# Side-chain changes in a minibinder against a Fis family regulator

The target was a Fis family transcriptional regulator from Paraburkholderia, possibly a single domain of it: MGRPKFRKTGCKHVTRNKLLPLAASMVRATSLQNHLALEALRSRYGASLHVTLLFRTVYLTYLLRDTIDQGCDLDVFQDAESALYQCSLRADEDGSWQLAEADIDALKIVLTVHDWQLQLAPAHVYESACAHLLEYLINGEKTVIPASSGDAMVWKV

The starting design was a 91-residue minibinder: MSEKEKGLEEFKRRFKELPKEDKEIIRKVLKKLKEMGEGELENALELFLFTYLFFFPGGELPSSLSEEGKKEIVKEMKESIEEMEKIVEED

The predicted pose of the binder on its target:
């Protein structure tokens, strides 16, 4: 009764800063970075950094999957992860960082979902997902996305 | 203010607003990264890049990862990690 209640969270001790959106400049920069990385991987100008950046985005989008109603199915995340992994394997063989044309649609879907998450998620929720992704990596986790067959994909950059 | 100084101020602001549990995650990450040797860090490049992108989202990244480029990124990030660790340990 004597404490403020956030309508979305209902937390007893939520500070007023926990409802703030991400800064508009950060949202624009992150979205642009993600879409430019995808376009670079559609051309001969792709590089390993673009794959690494998109792995971050795919994994963050999965971790944030419950923050908005407009999501995508697990197999879209699995397809996007596989696309990036296969791109890395091919680049190890021939030096060319290019996505197969069949692999583009899954990544477009994920980037579209992530754009909604950037606009709609509270800043602290997004930043917590980033912290958890970093924790997964330092603990030696191979992926955040459940495998459909039980096989683990090796994290690769 | 330089881009590095702007990034560290933004990191400080964002870190202060994290929940306690997430602050502890960031402290663990930075401590682990600080303790890693340069060769070990080159082999964990995605962890470096994700840590960098967490602190400088939308920041400018190098266009390629040549062997010399990797070494230079690792050196620069290690210096930044030490500065970030000071920030998180003071909080």
């Amino acid at each position: 009764m004597g404490r403020p209640k956030f309508r979305k969270t209902g937390c007893k001790h939520v500070t007023r800063n926990k409802l703030l959106p991400l800064a508009a400049s950060m949202v624009r920069a992150t979205s642009l970075q993600n879409h430019l990385a995808l376009e670079a991987l559609r051309s001969r100008y792709g590089a390993s950094l673009h794959v690494t950046l998109l792995f971050r985005t795919v994994y963050l989008t999965y971790l944030l999957r419950d923050t908005i109603d407009q999501g995508c199915d697990l197999d879209v995340f699995q397809d996007a992860e596989s696309a990036l992994y296969q791109c890395s394997l091919r680049a190890d063989e021939d030096g060319s960082w290019q996505l197969a044309e069949a692999d583009i649609d899954a990544l477009k879907i994920v980037l579209t979902v992530h754009d909604w998450q950037l606009q709609l998620a509270p800043a602290h929720v997004y930043e917590s997902a980033c912290a958890h992704l970093l924790e997964y990596l330092i603990n030696g986790e191979k992926t955040v996305i459940p495998a459909s067959s039980g096989d683990a994909m090796v994290w690769k950059v | 203010m330089s881009e590095k100084e702007k990034g560290l101020e933004e990191f400080k602001r964002r870190f202060k607003e994290l929940p306690k549990e997430d602050k502890e995650i960031i402290r663990k990450v930075l401590k682990k990264l600080k303790e890693m040797g340069e060769g070990e860090l080159e082999n964990a490049l995605e962890l470096f890049l994700f840590t960098y992108l967490f602190f400088f989202p939308g920041g400018e990244l190098p266009s390629s990862l040549s062997e010399e480029g990797k070494k230079e990124i690792v050196k620069e990030m290690k210096e930044s990690i030490e500065e970030m660790e000071k920030i998180v340990e003071e909080d």

The site was mostly helical. One target helix presented Glu127, Ser128, Cys130, Ala131, Leu134, Leu137 and Ile138, and another contributed Thr52 and Arg56. The binder's second and third helices covered this surface, while its first helix reached target Asn17 and Glu127.

All structures and outcomes here came from prediction, and none was measured. Each trial made one change to the working design, the best so far, and was compared with it.

## Helix 3 beside target Leu137

Leu47→Lys, in the binder's third helix, was predicted to stabilize the complex. Leucine had rested against target Leu137, whereas lysine only grazed that residue and target Thr52. Meanwhile, binder Phe48 gained contact with target Leu137, and binder Phe50 with target Leu49. The benefit may therefore have come from better seating of the neighbouring rings, with lysine's flexible chain suiting the edge of the patch. Lys47 was carried forward in the working design.

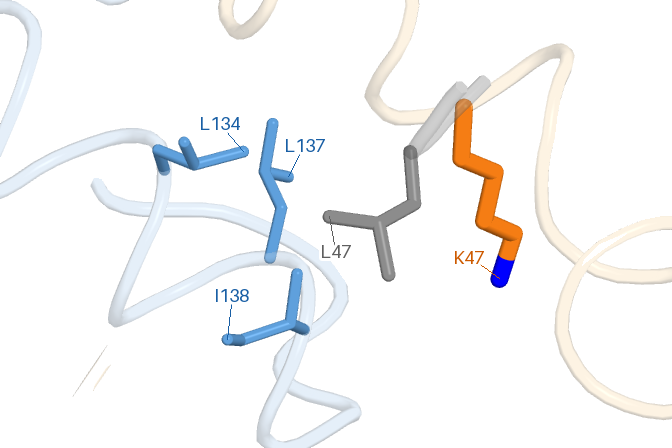
Leu47→Lys near target Leu134, Leu137 and Ile138, with the old side chain gray, the new one orange and target residues blue. Only one of the repeated predictions is pictured each time, with dashes for its possible hydrogen bonds; the text follows the consensus of the predictions, so the two can differ.

## Helix 2 and the loop before it

Pro19→Tyr, in the loop between the binder's first two helices, was predicted to be strongly deleterious. Proline had only brushed target His124, yet the tyrosine variant could not be placed reliably on the target. So light a contact hardly explains the result. Proline restricts the backbone and may have helped set the angle between the helices.

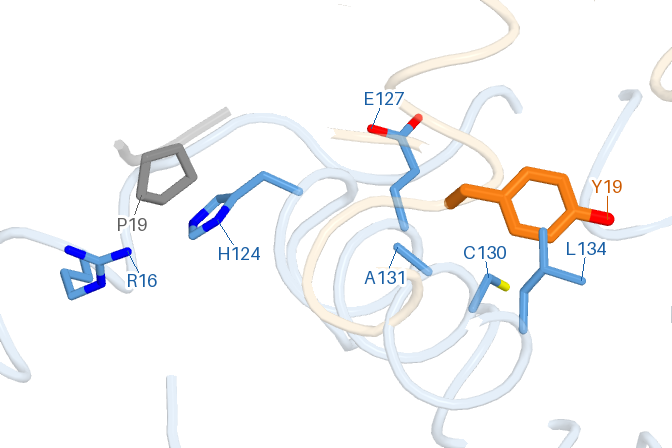
Pro19→Tyr, with the variant laid onto the earlier pose, near target Arg16, His124, Glu127, Cys130, Ala131 and Leu134.

The predicted effect of Lys32→Asp, in helix 2, was neutral. Lysine had lain against target Ile138, while the shorter aspartate just reached Ile138 and target Asn139. Binder Lys28 also gained a hydrogen bond to Asn139, which perhaps offset the reduced packing. The working design kept Lys32.

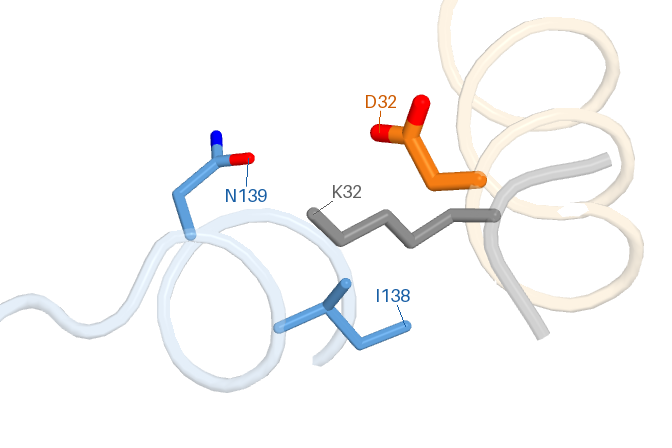
Lys32→Asp beside target Ile138 and Asn139.

## Helix 3 and the loop after it

Glu46→Arg, in helix 3, was predicted to destabilize the complex severely. In the working design, glutamate had formed a hydrogen bond to target Ser48 and leaned on target Leu49 and Thr52. Arginine retained only the Thr52 contact. Its longer, oppositely charged side chain apparently offered nothing to replace what was lost.

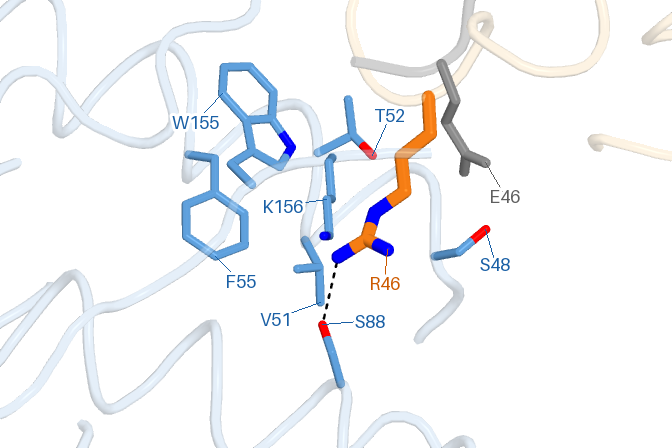
Glu46→Arg among target Ser48, Val51, Thr52, Phe55, Ser88, Trp155 and Lys156.

Glu46→Ser was also predicted to be strongly deleterious. Serine can form hydrogen bonds, but it did not reproduce glutamate's bond to target Ser48, and it merely skimmed target Thr52 and Val157. Being small and polar was evidently not enough here, and Glu46 stayed in the working design.

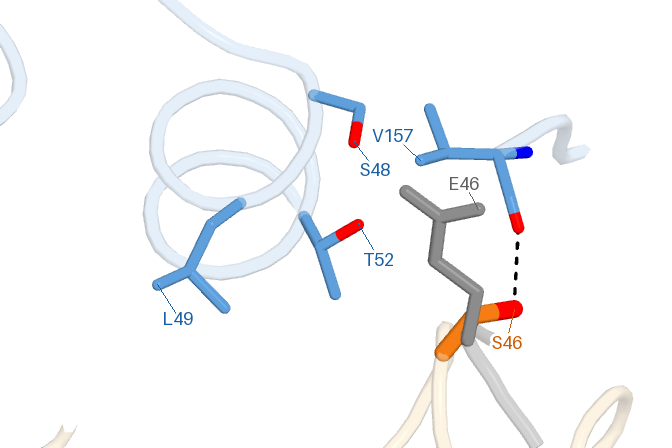
Glu46→Ser near target Ser48, Leu49, Thr52 and Val157.

For Phe48→Glu, further along helix 3, the predicted effect was negative. The ring had covered target Leu137 and Ile138, but glutamate found no lasting contact and the binder shifted. Binder Phe50 lost target Leu53, and binder Phe54 lost target Met26 and Tyr126. A carboxylate is costly to bury against hydrocarbon side chains, so removing the ring probably unseated its neighbours too.

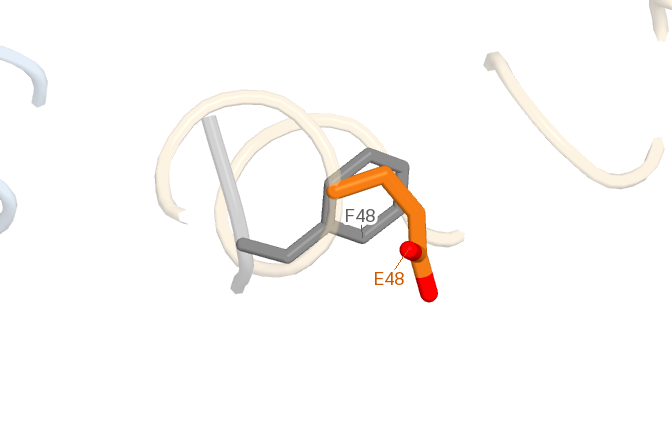
Phe48→Glu, with the old binder laid onto the new pose and no target residue close enough to draw.

Leu61→Arg, in the binder loop after helix 3, was predicted to be neutral. Leucine had sat against target Gln33. Arginine made a hydrogen bond to that residue but also brought its positive charge close to target Arg56. The attraction and repulsion may have cancelled, and Leu61 was retained.

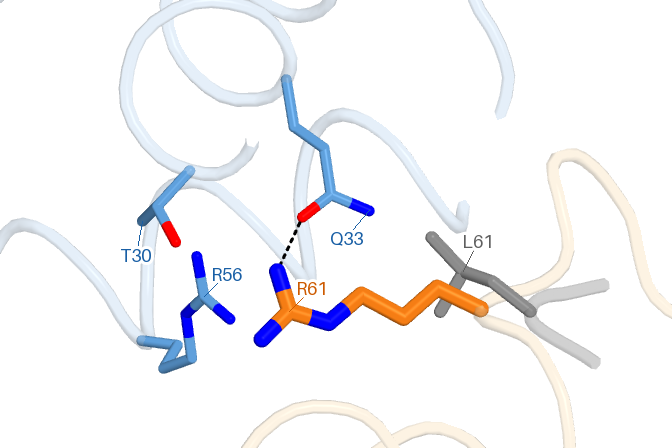
Leu61→Arg near target Thr30, Gln33 and Arg56.

Glu46→Phe was predicted to destabilize the complex, though less than arginine or serine had. The ring preserved glutamate's contacts with target Leu49 and Thr52 but could not hydrogen-bond to target Ser48. Keeping that packing may have softened the loss.

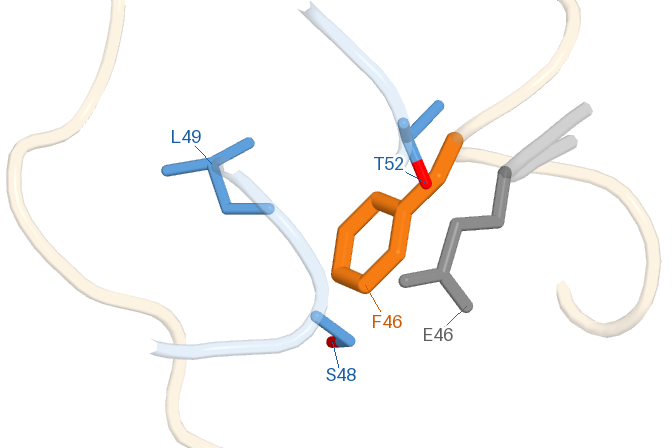
Glu46→Phe beside target Ser48, Leu49 and Thr52.

## The loop near target His124

Pro19→Leu had a strongly negative predicted effect. As with tyrosine, proline's faint contact with target His124 gave way to a complex with no dependable arrangement. An aromatic and an aliphatic replacement had now fared alike, which suggested that proline's backbone geometry mattered, although their greater bulk could also have contributed. The working design kept Pro19.

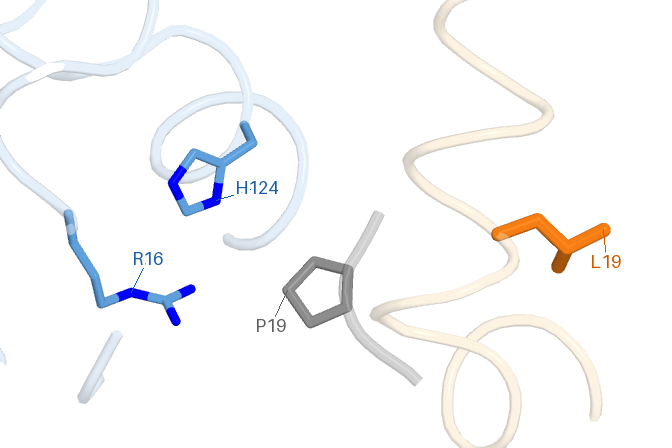
Pro19→Leu, with the variant laid onto the earlier pose, near target Arg16 and His124.

## Around target Leu49, Thr52 and Arg56

Phe50→Glu, in helix 3, was predicted to destabilize the complex greatly. Phenylalanine had spanned target Leu49, Thr52, Leu53 and Arg56, with a backbone hydrogen bond involving Arg56. Glutamate touched only Leu53, hydrogen-bonding to its backbone, and formed no salt bridge with the nearby arginine. Binder Glu46 also lost target Leu49 while gaining a backbone hydrogen bond with Thr52. These polar bonds seemed a poor exchange for the broad surface of a ring.

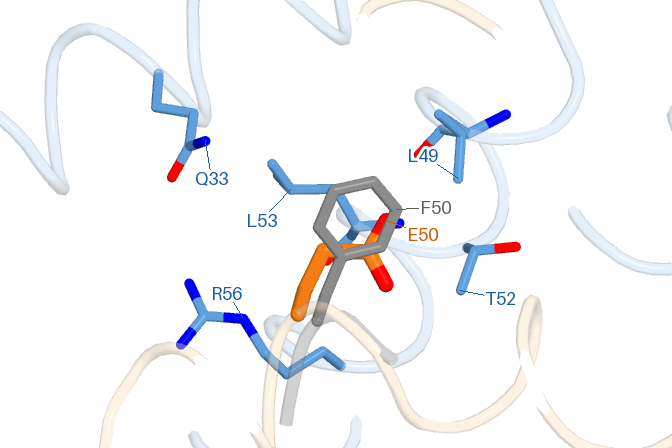
Phe50→Glu among target Gln33, Leu49, Thr52, Leu53 and Arg56.

Glu46→Pro was predicted to be beneficial. Proline gave up the hydrogen bond to target Ser48 and the contact with target Leu49, and only grazed target Thr52. Binder Leu33 also lost contact with target Ile138. The contacts did not explain the gain, but they showed that the Ser48 bond was dispensable.

Proline may have favored a useful local backbone shape that arginine, serine and phenylalanine could not impose. This remained an inference, particularly since proline often disrupts helices. Pro46 joined Lys47 in the working design.

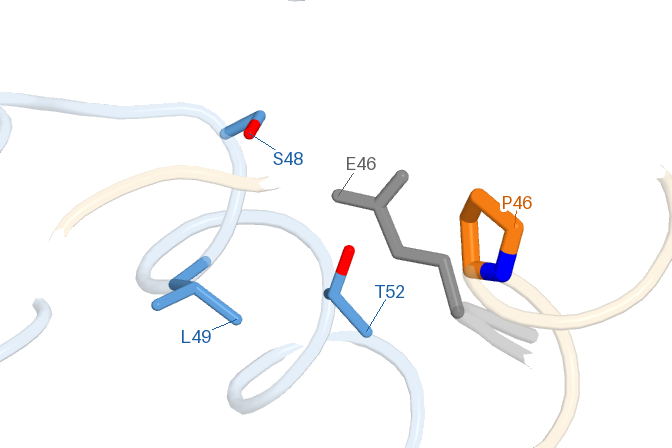
Glu46→Pro beside target Ser48, Leu49 and Thr52.

Ser63→Ala, in the loop after helix 3, was predicted to leave the stability of the complex about the same. Both side chains lightly touched target Leu49. The serine hydroxyl appeared to contribute little to the interface, and the change was not adopted.

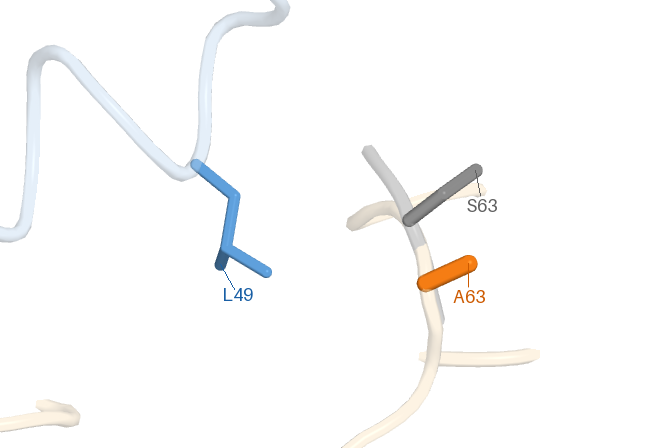
Ser63→Ala near target Leu49.

For Leu65→Asn, in the same loop, the predicted effect was strongly negative. Leucine had nestled against target Leu49, while asparagine held no consistent target contact. Binder Pro46 gained packing against target Thr52, and binder Lys47 against target Val157, but binder Phe48 lost target Leu134 and binder Phe55 lost target Ala131. The leucine probably acted as a hydrophobic anchor, which a polar amide of similar size could not replace.

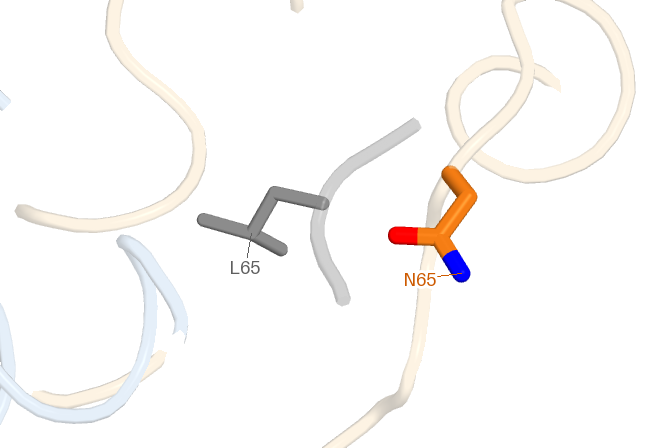
Leu65→Asn, with the old binder laid onto the new pose and no target residue near enough to show.

## Helix 3 beside target Leu133 and Leu134

Thr51→Ile was predicted to be deleterious. Threonine had fitted against target Leu133 and Leu134, and isoleucine kept both while also reaching target Arg56 and Cys130. Elsewhere, binder Glu17 gained target Asn17, and binder Leu33 took over from binder Val29 against target Ile138. The larger side chain may have crowded the centre of the interface and displaced helix 2. Broader contact did not mean a better prediction, and Thr51 stayed.

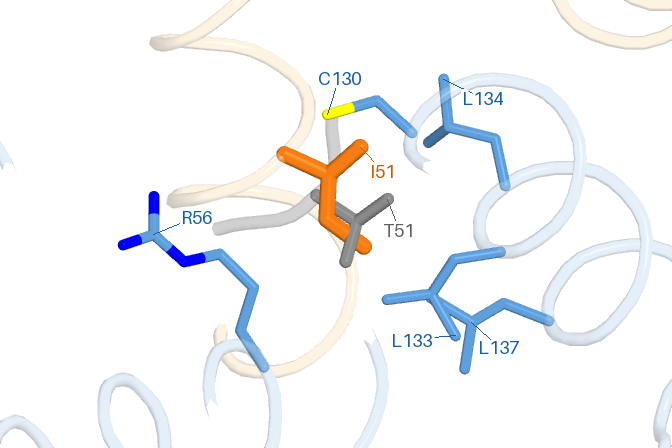
Thr51→Ile among target Arg56, Cys130, Leu133, Leu134 and Leu137.

## Helix 1 beside target Asn17

Glu17→Lys, in the binder's first helix, was predicted to be neutral. Glutamate had made only glancing contact with target Asn17, and lysine had no persistent partner on the target. The position probably faced mostly solvent, where either charge could be accommodated. The working design was left unchanged.

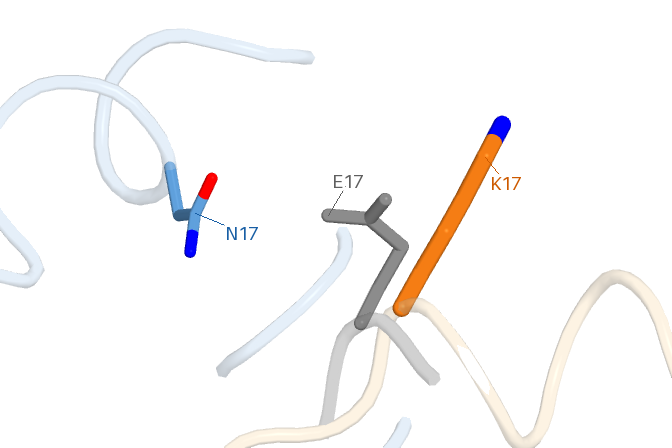
Glu17→Lys near target Asn17.

## The loop and helix facing target Leu49

Ser64→Ala, in the loop after helix 3, made little predicted difference. Serine had brushed target Leu49, and alanine brushed both Leu49 and target Ser48. Like position 63, this one seemed too loosely engaged for a hydroxyl to matter. Ser64 was kept.

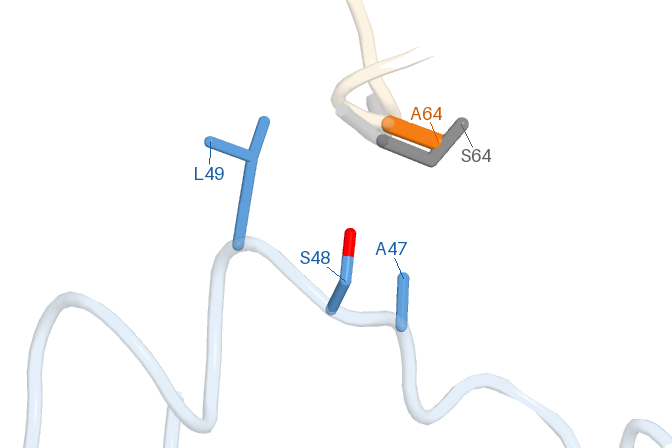
Ser64→Ala near target Ala47, Ser48 and Leu49.

Phe50→Leu, in helix 3, was predicted to destabilize the complex severely. Leucine still met target Thr52 and Leu53 and made a backbone hydrogen bond involving target Arg56, but it lost the ring's packing against Leu49 and Arg56. Binder Phe48 lost target Leu134, while binder Leu33 regained target Ile138. Taken with the glutamate trial, this suggested that the position needed the reach and flat face of a ring as well as hydrophobicity.

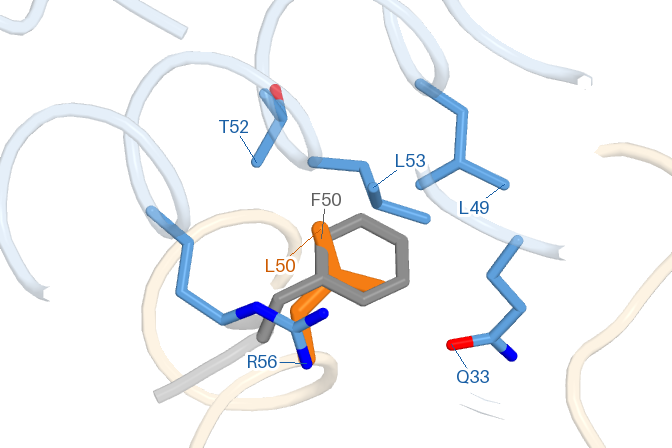
Phe50→Leu among target Gln33, Leu49, Thr52, Leu53 and Arg56.

## The resulting complex

The best design carried Glu46→Pro and Leu47→Lys: MSEKEKGLEEFKRRFKELPKEDKEIIRKVLKKLKEMGEGELENALPKFLFTYLFFFPGGELPSSLSEEGKKEIVKEMKESIEEMEKIVEED

Together, these changes were predicted to stabilize the complex greatly relative to the start, and the interface was modelled with confidence. In this final model, binder Lys47 lay against target Leu137.

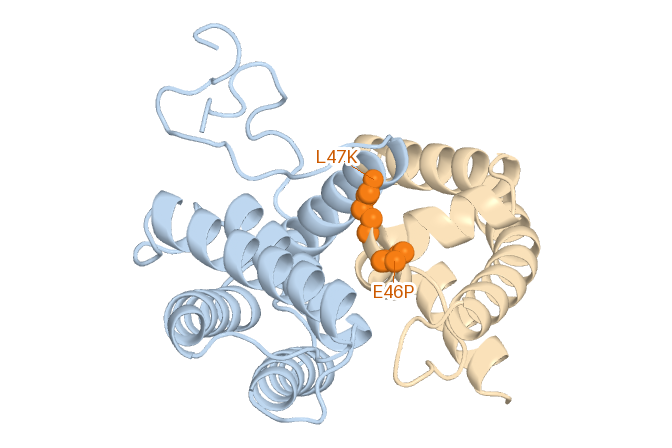
The whole final complex, with the target pale blue, the binder pale orange and the side chains that differ from the start as orange spheres.

## What the target wants from a binder

The predictions favored a hydrophobic interface built on binder helix 3 and the following loop. Position 50 was best served by phenylalanine across target Leu49, Thr52, Leu53 and Arg56, and position 48 by phenylalanine over target Leu134, Leu137 and Ile138. Position 51 favored compact threonine against target Leu133 and Leu134, and position 65 favored leucine against target Leu49. Proline was preferred at binder positions 19 and 46, possibly for backbone shape, and lysine was preferred to leucine at 47.

Other modelled contacts went untested. Binder Phe54, Phe55 and Phe56 extended the aromatic surface over target residues including Met26, Tyr126, Cys130, Ala131 and Leu134, while binder Ile25 and Val29 lay along the target helix from Ala131 to Ile138. Binder Arg14 formed a salt bridge with target Glu127, and binder Asp22 a hydrogen bond with target Ser128.

The predictions disfavored charged or polar replacements for binder Phe48, Phe50 and Leu65, a smaller aliphatic side chain at 50, extra bulk at 51, tyrosine or leucine at 19, and arginine, serine or phenylalanine at 46. Binder positions 17, 32, 61, 63 and 64 each tolerated the change tried there, with no predicted gain.